Predicted effects of binder replacements against a glyoxalase-like domain protein

The surface that the binder covers combines one helical face, which is rich in charge, with a proline-containing loop and a neighbouring strand edge. It belongs to the Glyoxalase-like domain protein from Actinomycetes, and the binder is a minibinder of 81 residues. Every structure and every binding outcome described here is computed; none is measured.

Target sequence: MSNSNSARVTLLVLYTPQLDECRRFYENLGLRFTPERHGQGPDHYAAVLDDGTVFELYPARPDRRTDDLRLGLAIDGTTAVPPLAQGRHLLTDPDGRTVEVHAS

Starting design: KGYEIVPQEYDKENRYFTAVAKKGDKIVIYFSVNLNKKKLYVIYQSKDGAKTEKYELDEDITEDELIELREKLAEKYISEN

Structure prediction before any mutation:
Amino acid sequence: MSNSNSARVTLLVLYTPQLDECRRFYENLGLRFTPERHGQGPDHYAAVLDDGTVFELYPARPDRRTDDLRLGLAIDGTTAVPPLAQGRHLLTDPDGRTVEVHAS
Amino acid sequence: KGYEIVPQEYDKENRYFTAVAKKGDKIVIYFSVNLNKKKLYVIYQSKDGAKTEKYELDEDITEDELIELREKLAEKYISEN
Repeated sequence: MSNSNSARVTLLVLYTPQLDECRRFYENLGLRFTPERHGQGPDHYAAVLDDGTVFELYPARPDRRTDDLRLGLAIDGTTAVPPLAQGRHLLTDPDGRTVEVHAS
Repeated sequence: KGYEIVPQEYDKENRYFTAVAKKGDKIVIYFSVNLNKKKLYVIYQSKDGAKTEKYELDEDITEDELIELREKLAEKYISEN
């Protein structure tokens, strides 16, 4: 354990008007989404990361999208599409969010 | 030319298409096109790391024009990186 903080992130939800585009973008980075629906809520996608964090994509109108977010992901670069060399990459997702990718 | 553009996903109902550019067996570019939203999205390898670009498409872009655009972008990104 490298952290001195007892809290940790367990859930991240991105609201997006570009659900399929974002699903494919994050799948290209190695996330594996399963379609889900919770009760009377909308159909969405969920992926469980290696540490158990749940990463979800929810449909939204453009004015209700998650905005002003910078997301960091550590991934296996050899399986990305396109494959990513070891190191840091600054990508932009389909909604314009900065995604800082640390490929190994 | 040294590369080939290969279709991946083809969703006719939503007019959403993806493709990759390959040099040999290596994928070097990813393309995402949504004709209803008129957006082309690109992830490409550069010497400074992978980068993304977004392009707005003309409302009346034809299939041939889209093919030519993706080829032009592939030549640009591959030749520059």

On the target, the helical face presents Asp20, Glu21, Arg23, Arg24, Phe25 and Asn28, with Pro17 and Gln18 just before it. The loop contributes Val81, Pro82 and Pro83, and the strand edge runs from His89 to Asp93, followed by Pro94. In the starting design, the binder meets the helix with Glu9, Tyr16, Tyr30, Asn34 and Lys37. Its Ile27, Ile43 and Gln45 lie against the proline loop, while Tyr41, Ala50, Thr52 and Lys54 line the strand edge. Tyr41 and Ile43 also reach Phe25. This design is the first baseline.

1. Mutant Y30L changes a residue in the binder's third strand, and the modelled interaction gets much weaker. In the baseline, Tyr30 packs against target Arg24, Asn28 and Val81. With Leu30 the model no longer settles on a reliable placement, so no new contacts can be read. Leucine is smaller and lacks the aromatic ring, which probably leaves this patch less well covered. The baseline stands.

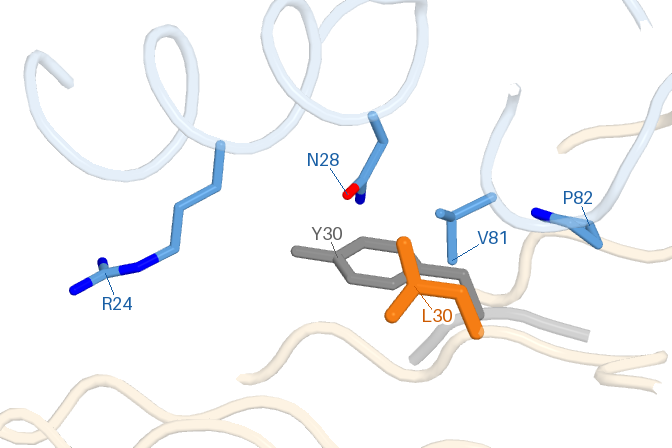
Close-up of Y30L, with the old side chain in gray, the new one in orange and target residues Arg24, Asn28, Val81 and Pro82 in blue. These views use one predicted model apiece and draw its polar contacts as dashes; the discussion ignores those that don't recur across predictions.

2. Mutant N34E + A50W pairs a replacement in strand 3 with one in strand 5; it is predicted to be strongly deleterious. Asn34 hydrogen-bonds to target Glu21, and Ala50 lies against His89, bonding to it through its own backbone. The mutant has no dependable modelled placement. Glu34 would bring negative charge towards an acidic residue and Trp50 is far bulkier than alanine, so either may contribute, but the pair does not separate them. The baseline is unchanged.

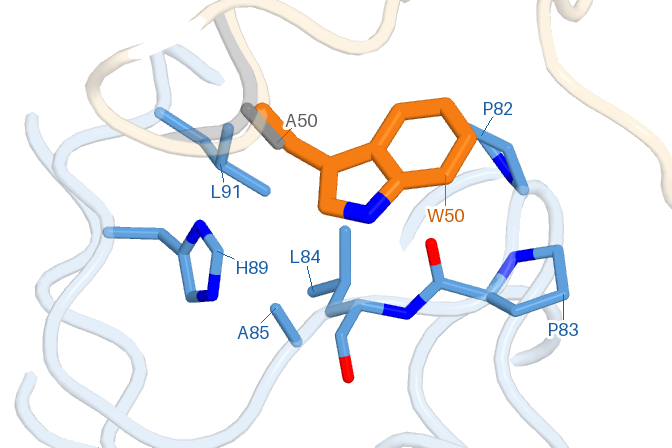
Close-up of A50W, laid onto the earlier design's pose, with target residues Pro82, Pro83, Leu84, Ala85, His89 and Leu91.

3. Mutant N14K places a lysine in a binder loop, and the modelled interface improves. Asn14 has no steady contact with the target, whereas Lys14 forms a salt bridge with target Asp20. The binder's own Asp11, previously close to Asp20 with like charge, no longer sits near it. Opposite charge facing Asp20 is the likely reason for the gain. N14K is carried forward in the new baseline.

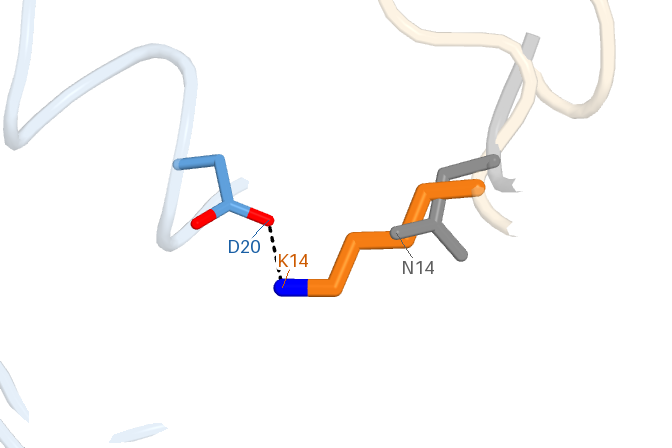
Close-up of N14K with target residue Asp20.

4. Mutant V28N + K37R, with replacements in strand 3 and a nearby loop, is a poorer predicted binder. Residue 28 only grazes target Pro82, before and after. Arg37 keeps the salt bridge to Glu21 and the side-chain hydrogen bond to the backbone of Pro17, and it adds packing on Gln18. Elsewhere, Gln8 loses a hydrogen bond to Arg24, Ile27 loses its packing on Val81, and Glu9 gains packing on Arg24. The direct contacts do not show which replacement is at fault. The N14K baseline stays.

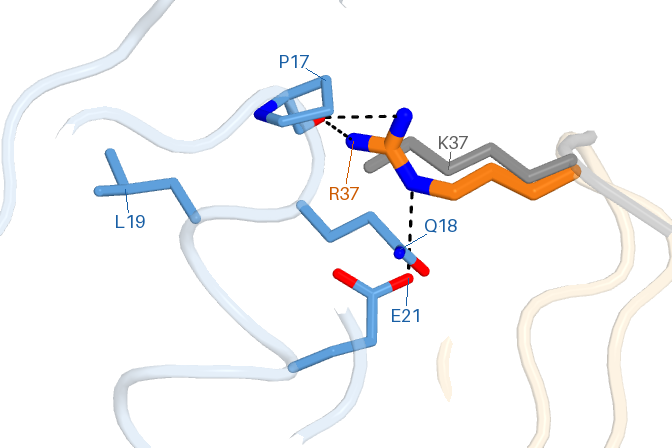
Close-up of K37R with target residues Pro17, Gln18, Leu19 and Glu21.

5. Mutant Y30E + K51R returns to position 30 and adds a replacement in strand 5; the modelled interaction gets much weaker. Tyr30 again packs on Arg24, Asn28 and Val81, while Lys51 makes only slight contact with Leu91. No trustworthy placement emerges for the mutant. Glutamate could in principle attract Arg24, but it has no ring to cover the neighbouring Asn28 and Val81, a plausible cost. The baseline does not move.

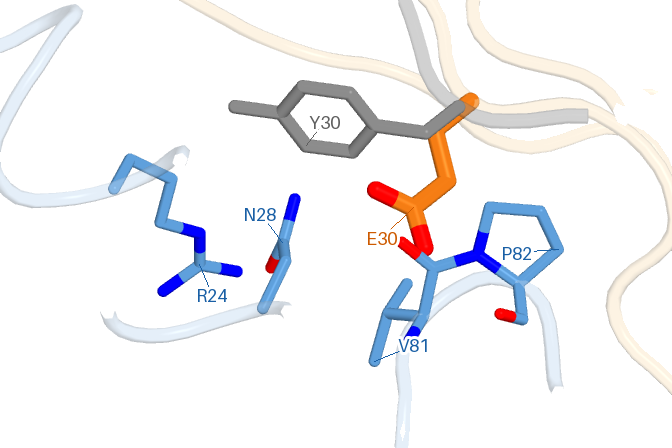
Close-up of Y30E, laid onto the earlier design's pose, with target residues Arg24, Asn28, Val81 and Pro82.

6. Mutant Y30F removes only the tyrosine hydroxyl, and it is predicted to be deleterious, though less severely than Y30L. Phe30 still packs on Arg24, Asn28 and Val81. Nearby, a hydrogen bond to Arg24 passes from Gln8 to Thr18. Keeping the ring may explain the milder loss, but these contacts do not reveal why the hydroxyl matters. Tyr30 remains in the baseline.

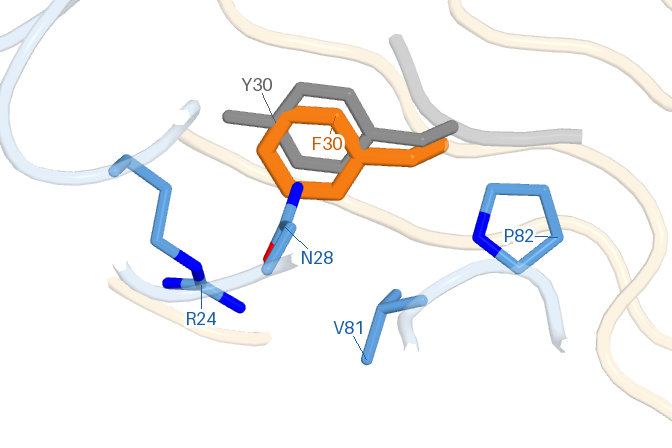
Close-up of Y30F with target residues Arg24, Asn28, Val81 and Pro82.

7. In mutant I29W + Y41H, which alters strands 3 and 4, the modelled interface deteriorates. Residue 29 touches Pro82 only lightly in either form. Tyr41 packs on Phe25, Thr92, Asp93 and Pro94; His41 keeps the packing on Phe25 and the side-chain hydrogen bond to the backbone of Thr92 but loses the rest. Lys39 gains packing on Gln18. The smaller, more polar histidine ring probably covers less of this surface, although Trp29 may also play a part. The baseline holds.

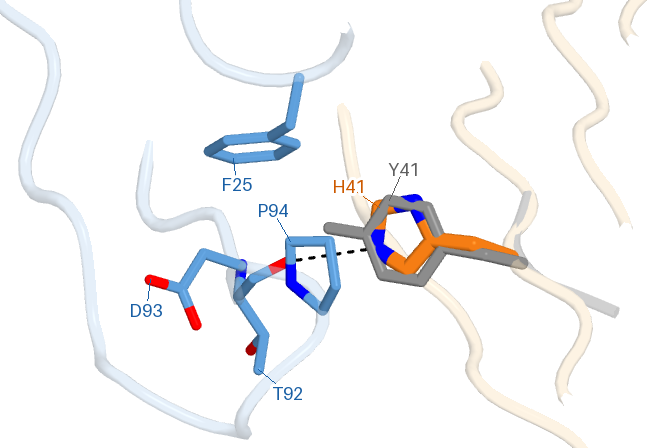
Close-up of Y41H with target residues Phe25, Thr92, Asp93 and Pro94.

8. Mutant K37I + Y41K + Q45L makes three replacements, one in the loop and two in strand 4, and is a much poorer predicted binder. The baseline uses Lys37 for the salt bridge to Glu21, Tyr41 for broad packing around Phe25 and Pro94, and Gln45 for packing on Pro82 and a hydrogen bond to the backbone of Pro83. The mutant cannot be placed reliably. Ile37 cannot pair with Glu21, and Lys41 has no aromatic ring, but the separate costs are unresolved. The baseline is kept.

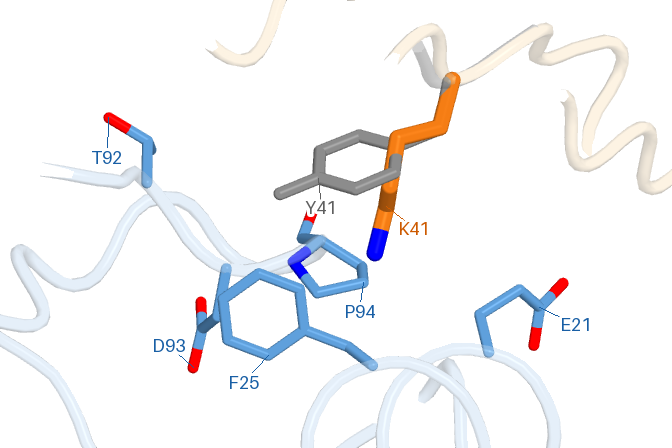
Close-up of Y41K, laid onto the earlier design's pose, with target residues Glu21, Phe25, Thr92, Asp93 and Pro94.

9. Mutant T52S + K54H changes two strand 5 residues at the target's strand edge, and the modelled interaction gets much stronger. Ser52 keeps the side-chain hydrogen bond to the backbone of Thr92 and the packing on Thr92, but gives up Leu91. Lys54 hydrogen-bonds to the backbone of Pro94; His54 bonds instead to the backbone of Asp93 and packs on Thr92 and Pro94. Lys39 also gains packing on Gln18, while Tyr30 loses Val81. The added packing by the histidine ring may help, though the two replacements are not tested apart. Both join N14K in the new baseline.

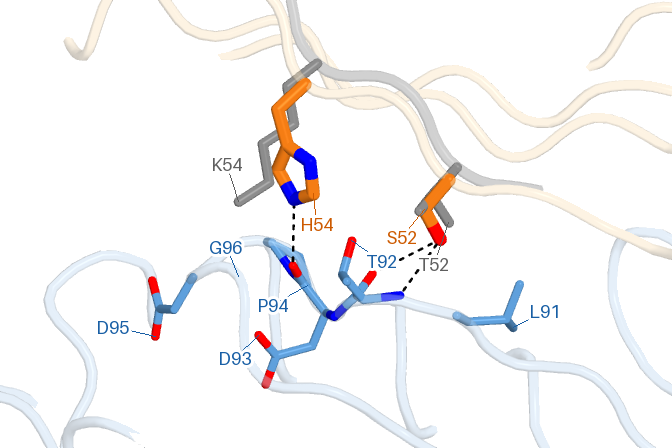
Close-up of T52S and K54H with target residues Leu91, Thr92, Asp93, Pro94, Asp95 and Gly96.

10. Mutant I27D + K39M + Q45D, spread over strands 3 and 4, is predicted to be strongly deleterious. Ile27 packs on Val81, Pro82 and Pro83, which Asp27 merely grazes. Met39 likewise makes only faint contact with Gln18, and Asp45 loses both the packing on Pro82 and the hydrogen bond to the backbone of Pro83. Ser52 also stops packing on Thr92. A charged aspartate is a poor match for the nonpolar side chains around position 27, a likely part of the loss. The baseline remains as it was.

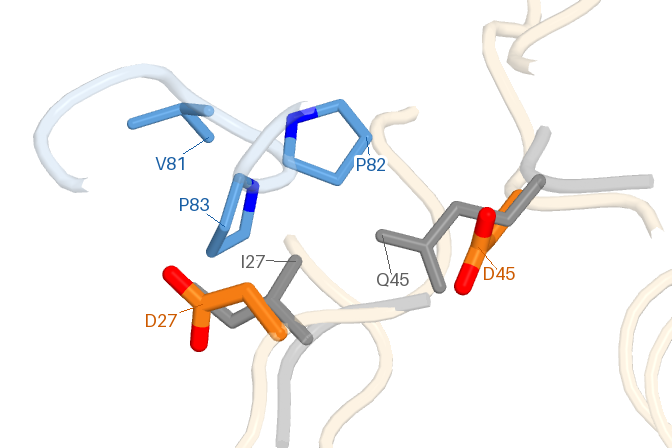
Close-up of I27D and Q45D with target residues Val81, Pro82 and Pro83.

11. With V28L + N34M, both in strand 3, the mutant's modelled interface deteriorates sharply. Residue 28 still only brushes Pro82. Met34 packs on Glu21, where Asn34 makes a hydrogen bond. Tyr16 loses Asp20, Lys39 loses Gln18 and Tyr41 loses Pro94, while Lys37 gains Gln18. Methionine cannot replace the amide's hydrogen bond to an acidic partner, which may account for some of the damage; Leu28 cannot be excluded. Neither replacement enters the baseline.

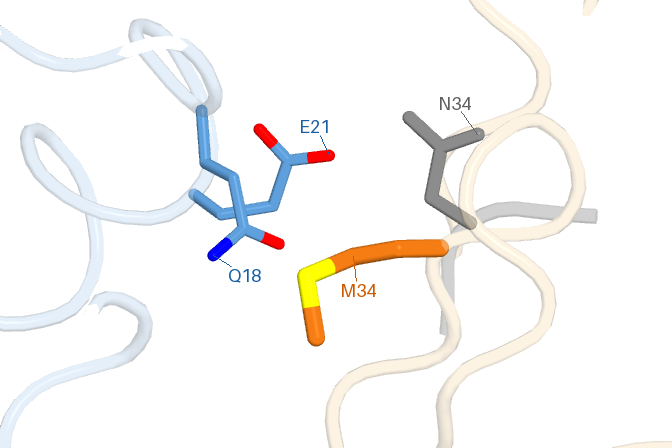
Close-up of N34M with target residues Gln18 and Glu21.

12. Mutant E9L + S52P + H54Q, which alters strands 1 and 5, is a far poorer predicted binder. In the baseline, Glu9 forms salt bridges with Arg23 and Arg24, Ser52 hydrogen-bonds to the backbone of Thr92, and His54 combines packing with a hydrogen bond to the backbone of Asp93. The mutant yields no convincing placement. Leu9 cannot form salt bridges and Pro52 has no hydroxyl, so several losses are possible and none is isolated. The baseline persists.

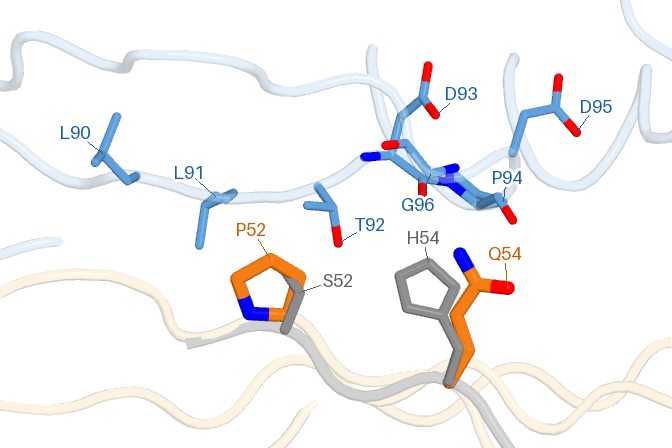
Close-up of S52P and H54Q, laid onto the earlier design's pose, with target residues Leu90, Leu91, Thr92, Asp93, Pro94, Asp95 and Gly96.

13. Mutant Y30T tests position 30 alone once more, and the modelled interaction gets much weaker. In the current baseline Tyr30 packs on Arg24; Thr30 packs on Val81 instead. His54 gains a hydrogen bond to the backbone of Pro94, and Ile27 loses Pro83. Threonine keeps a hydroxyl but not the ring, so the hydroxyl alone appears insufficient here. Tyr30 is retained.

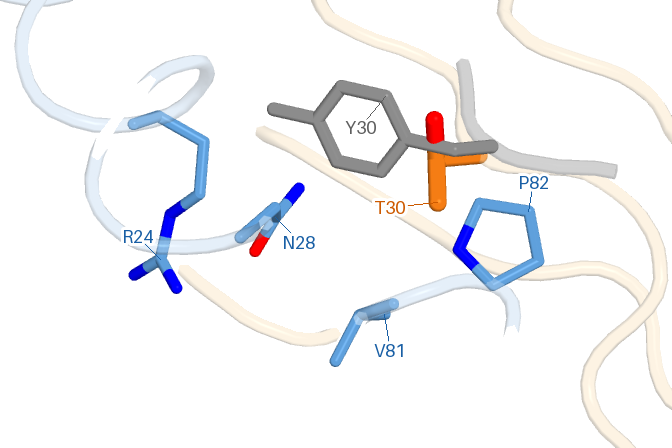
Close-up of Y30T with target residues Arg24, Asn28, Val81 and Pro82.

14. Mutant Y16D + Y41F + I43V makes one replacement in strand 2 and two in strand 4; it is predicted to be beneficial. Tyr16 packs on Asp20 and Glu21, whereas Asp16 forms a salt bridge with Arg24 despite lying near those two acidic residues. Phe41 retains all of Tyr41's packing but not its hydrogen bond to the backbone of Thr92, and Val43 still packs on Phe25 and Pro82. Glu9 loses its salt bridges to Arg23 and Arg24, and Ile27 loses Pro83; Thr18 gains packing on Arg24 and Ser52 a hydrogen bond to Thr92. The new charge pair at position 16 may help, but the credit cannot be divided. All three replacements pass into the new baseline.

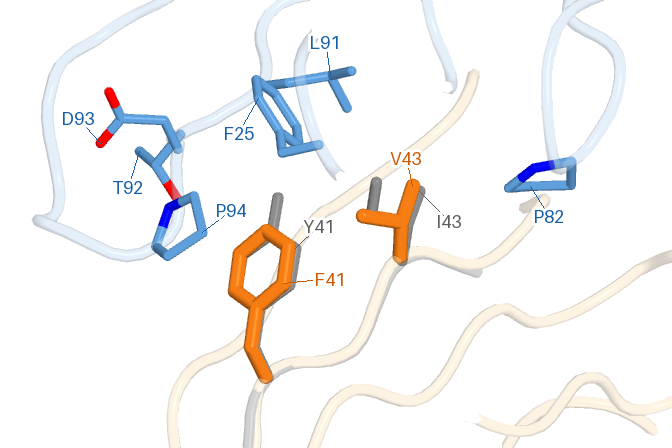
Close-up of Y41F and I43V with target residues Phe25, Pro82, Leu91, Thr92, Asp93 and Pro94.

15. Mutant D16Q + Y30H + S52V spans strands 2, 3 and 5, and its modelled interface deteriorates severely. The baseline has Asp16 paired with Arg24, Tyr30 packed on Asn28, and Ser52 hydrogen-bonded to Thr92. None of these can be followed into the mutant, whose placement is unreliable. Gln16 lacks the charge to pair with Arg24 and Val52 cannot hydrogen-bond through its side chain, so the loss may have more than one source. The baseline is not replaced.

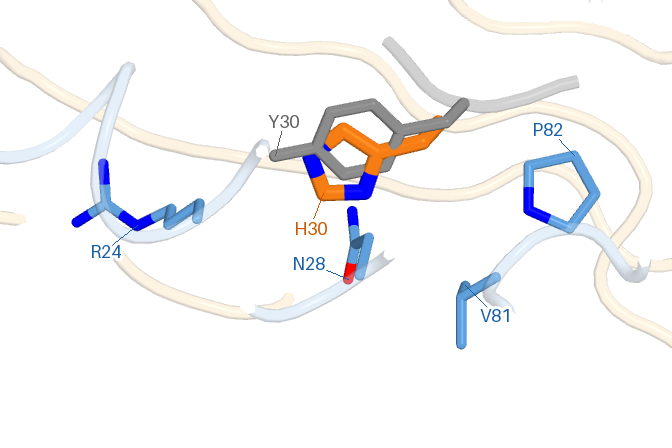
Close-up of Y30H with target residues Arg24, Asn28, Val81 and Pro82.

16. Mutant E9D + H54Y, in strands 1 and 5, is a poorer predicted binder. Glu9 by now only skims Arg23 and Arg24, and the shorter Asp9 has no steady contact. Tyr54 lightly touches Pro94 and Gly96, losing His54's hydrogen bond to the backbone of Asp93 and its firmer packing on Pro94. Ser52 also loses its hydrogen bond to the Thr92 side chain. The weaker contacts at position 54 are the more likely cause, though this is not isolated. His54 and Glu9 stay.

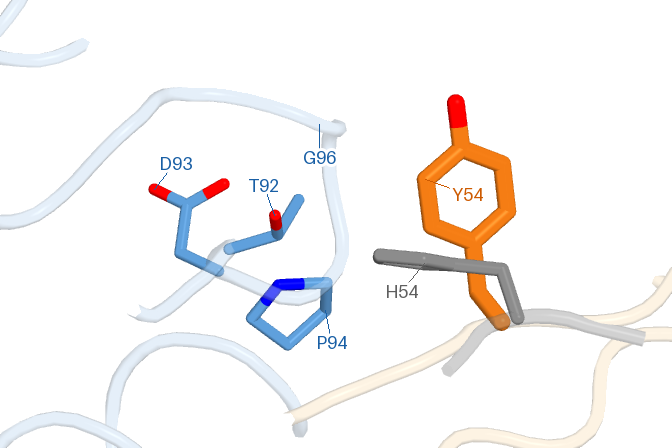
Close-up of H54Y with target residues Thr92, Asp93, Pro94 and Gly96.

17. Mutant K39S + F41Q replaces two strand 4 residues, and the modelled interaction gets much weaker. Phe41 packs on Phe25, Thr92, Asp93 and Pro94, but Gln41 only brushes Pro94. Ser39 barely reaches Gln18. Gln45 shifts from Pro82 and Pro83 to Ala85, Ser52 loses its hydrogen bond to Thr92, and Glu9 regains a salt bridge with Arg23. Loss of the aromatic ring beside Phe25 is a probable contributor, with Ser39 possibly adding to it. The baseline is again unchanged.

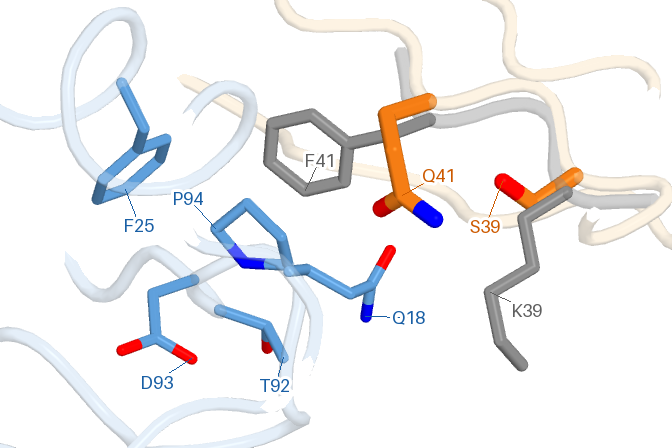
Close-up of K39S and F41Q with target residues Gln18, Phe25, Thr92, Asp93 and Pro94.

The best design overall is therefore the baseline set by mutant 14. It carries N14K, Y16D, Y41F, I43V, T52S and K54H, and is a much better predicted binder than the starting design.

Final design: KGYEIVPQEYDKEKRDFTAVAKKGDKIVIYFSVNLNKKKLFVVYQSKDGAKSEHYELDEDITEDELIELREKLAEKYISEN

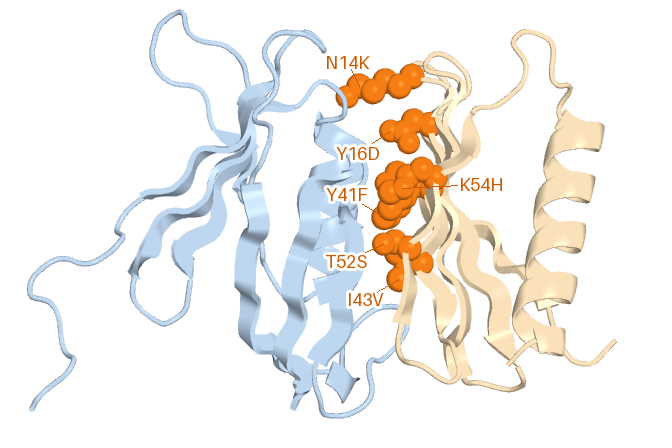
The whole final complex, with the target in pale blue, the binder in pale orange and the side chains that differ from the start as orange spheres.

What this target wants from a binder, as far as the predictions show, is a set of matched patches. Position 30 is the most clearly tested: tyrosine is favored beside Arg24, Asn28 and Val81, phenylalanine is the milder loss, and leucine or threonine costs far more. Position 41 favors a broad aromatic side chain, tyrosine or phenylalanine, against Phe25 and Pro94; histidine, lysine and glutamine all appear in weaker mutants, though always with other replacements.

Charge should complement the helix. Lysine at position 14 suits Asp20, the one gain isolated to a single replacement. Lysine at 37 pairs with Glu21, and aspartate at 16 can pair with Arg24, though its benefit is not separated from its companions. Asparagine at 34 offers Glu21 a hydrogen bond; glutamate and methionine there both occur in much weaker pairs.

Against the proline loop, the predictions favor nonpolar side chains at 27 and 43 and glutamine at 45. At the strand edge they favor small alanine at 50, and serine at 52 together with histidine at 54. What to avoid is acidic side chains facing Val81 and the prolines, loss of the ring at 30 or 41, and bulk at 50, the last with the doubt that comes from a paired test.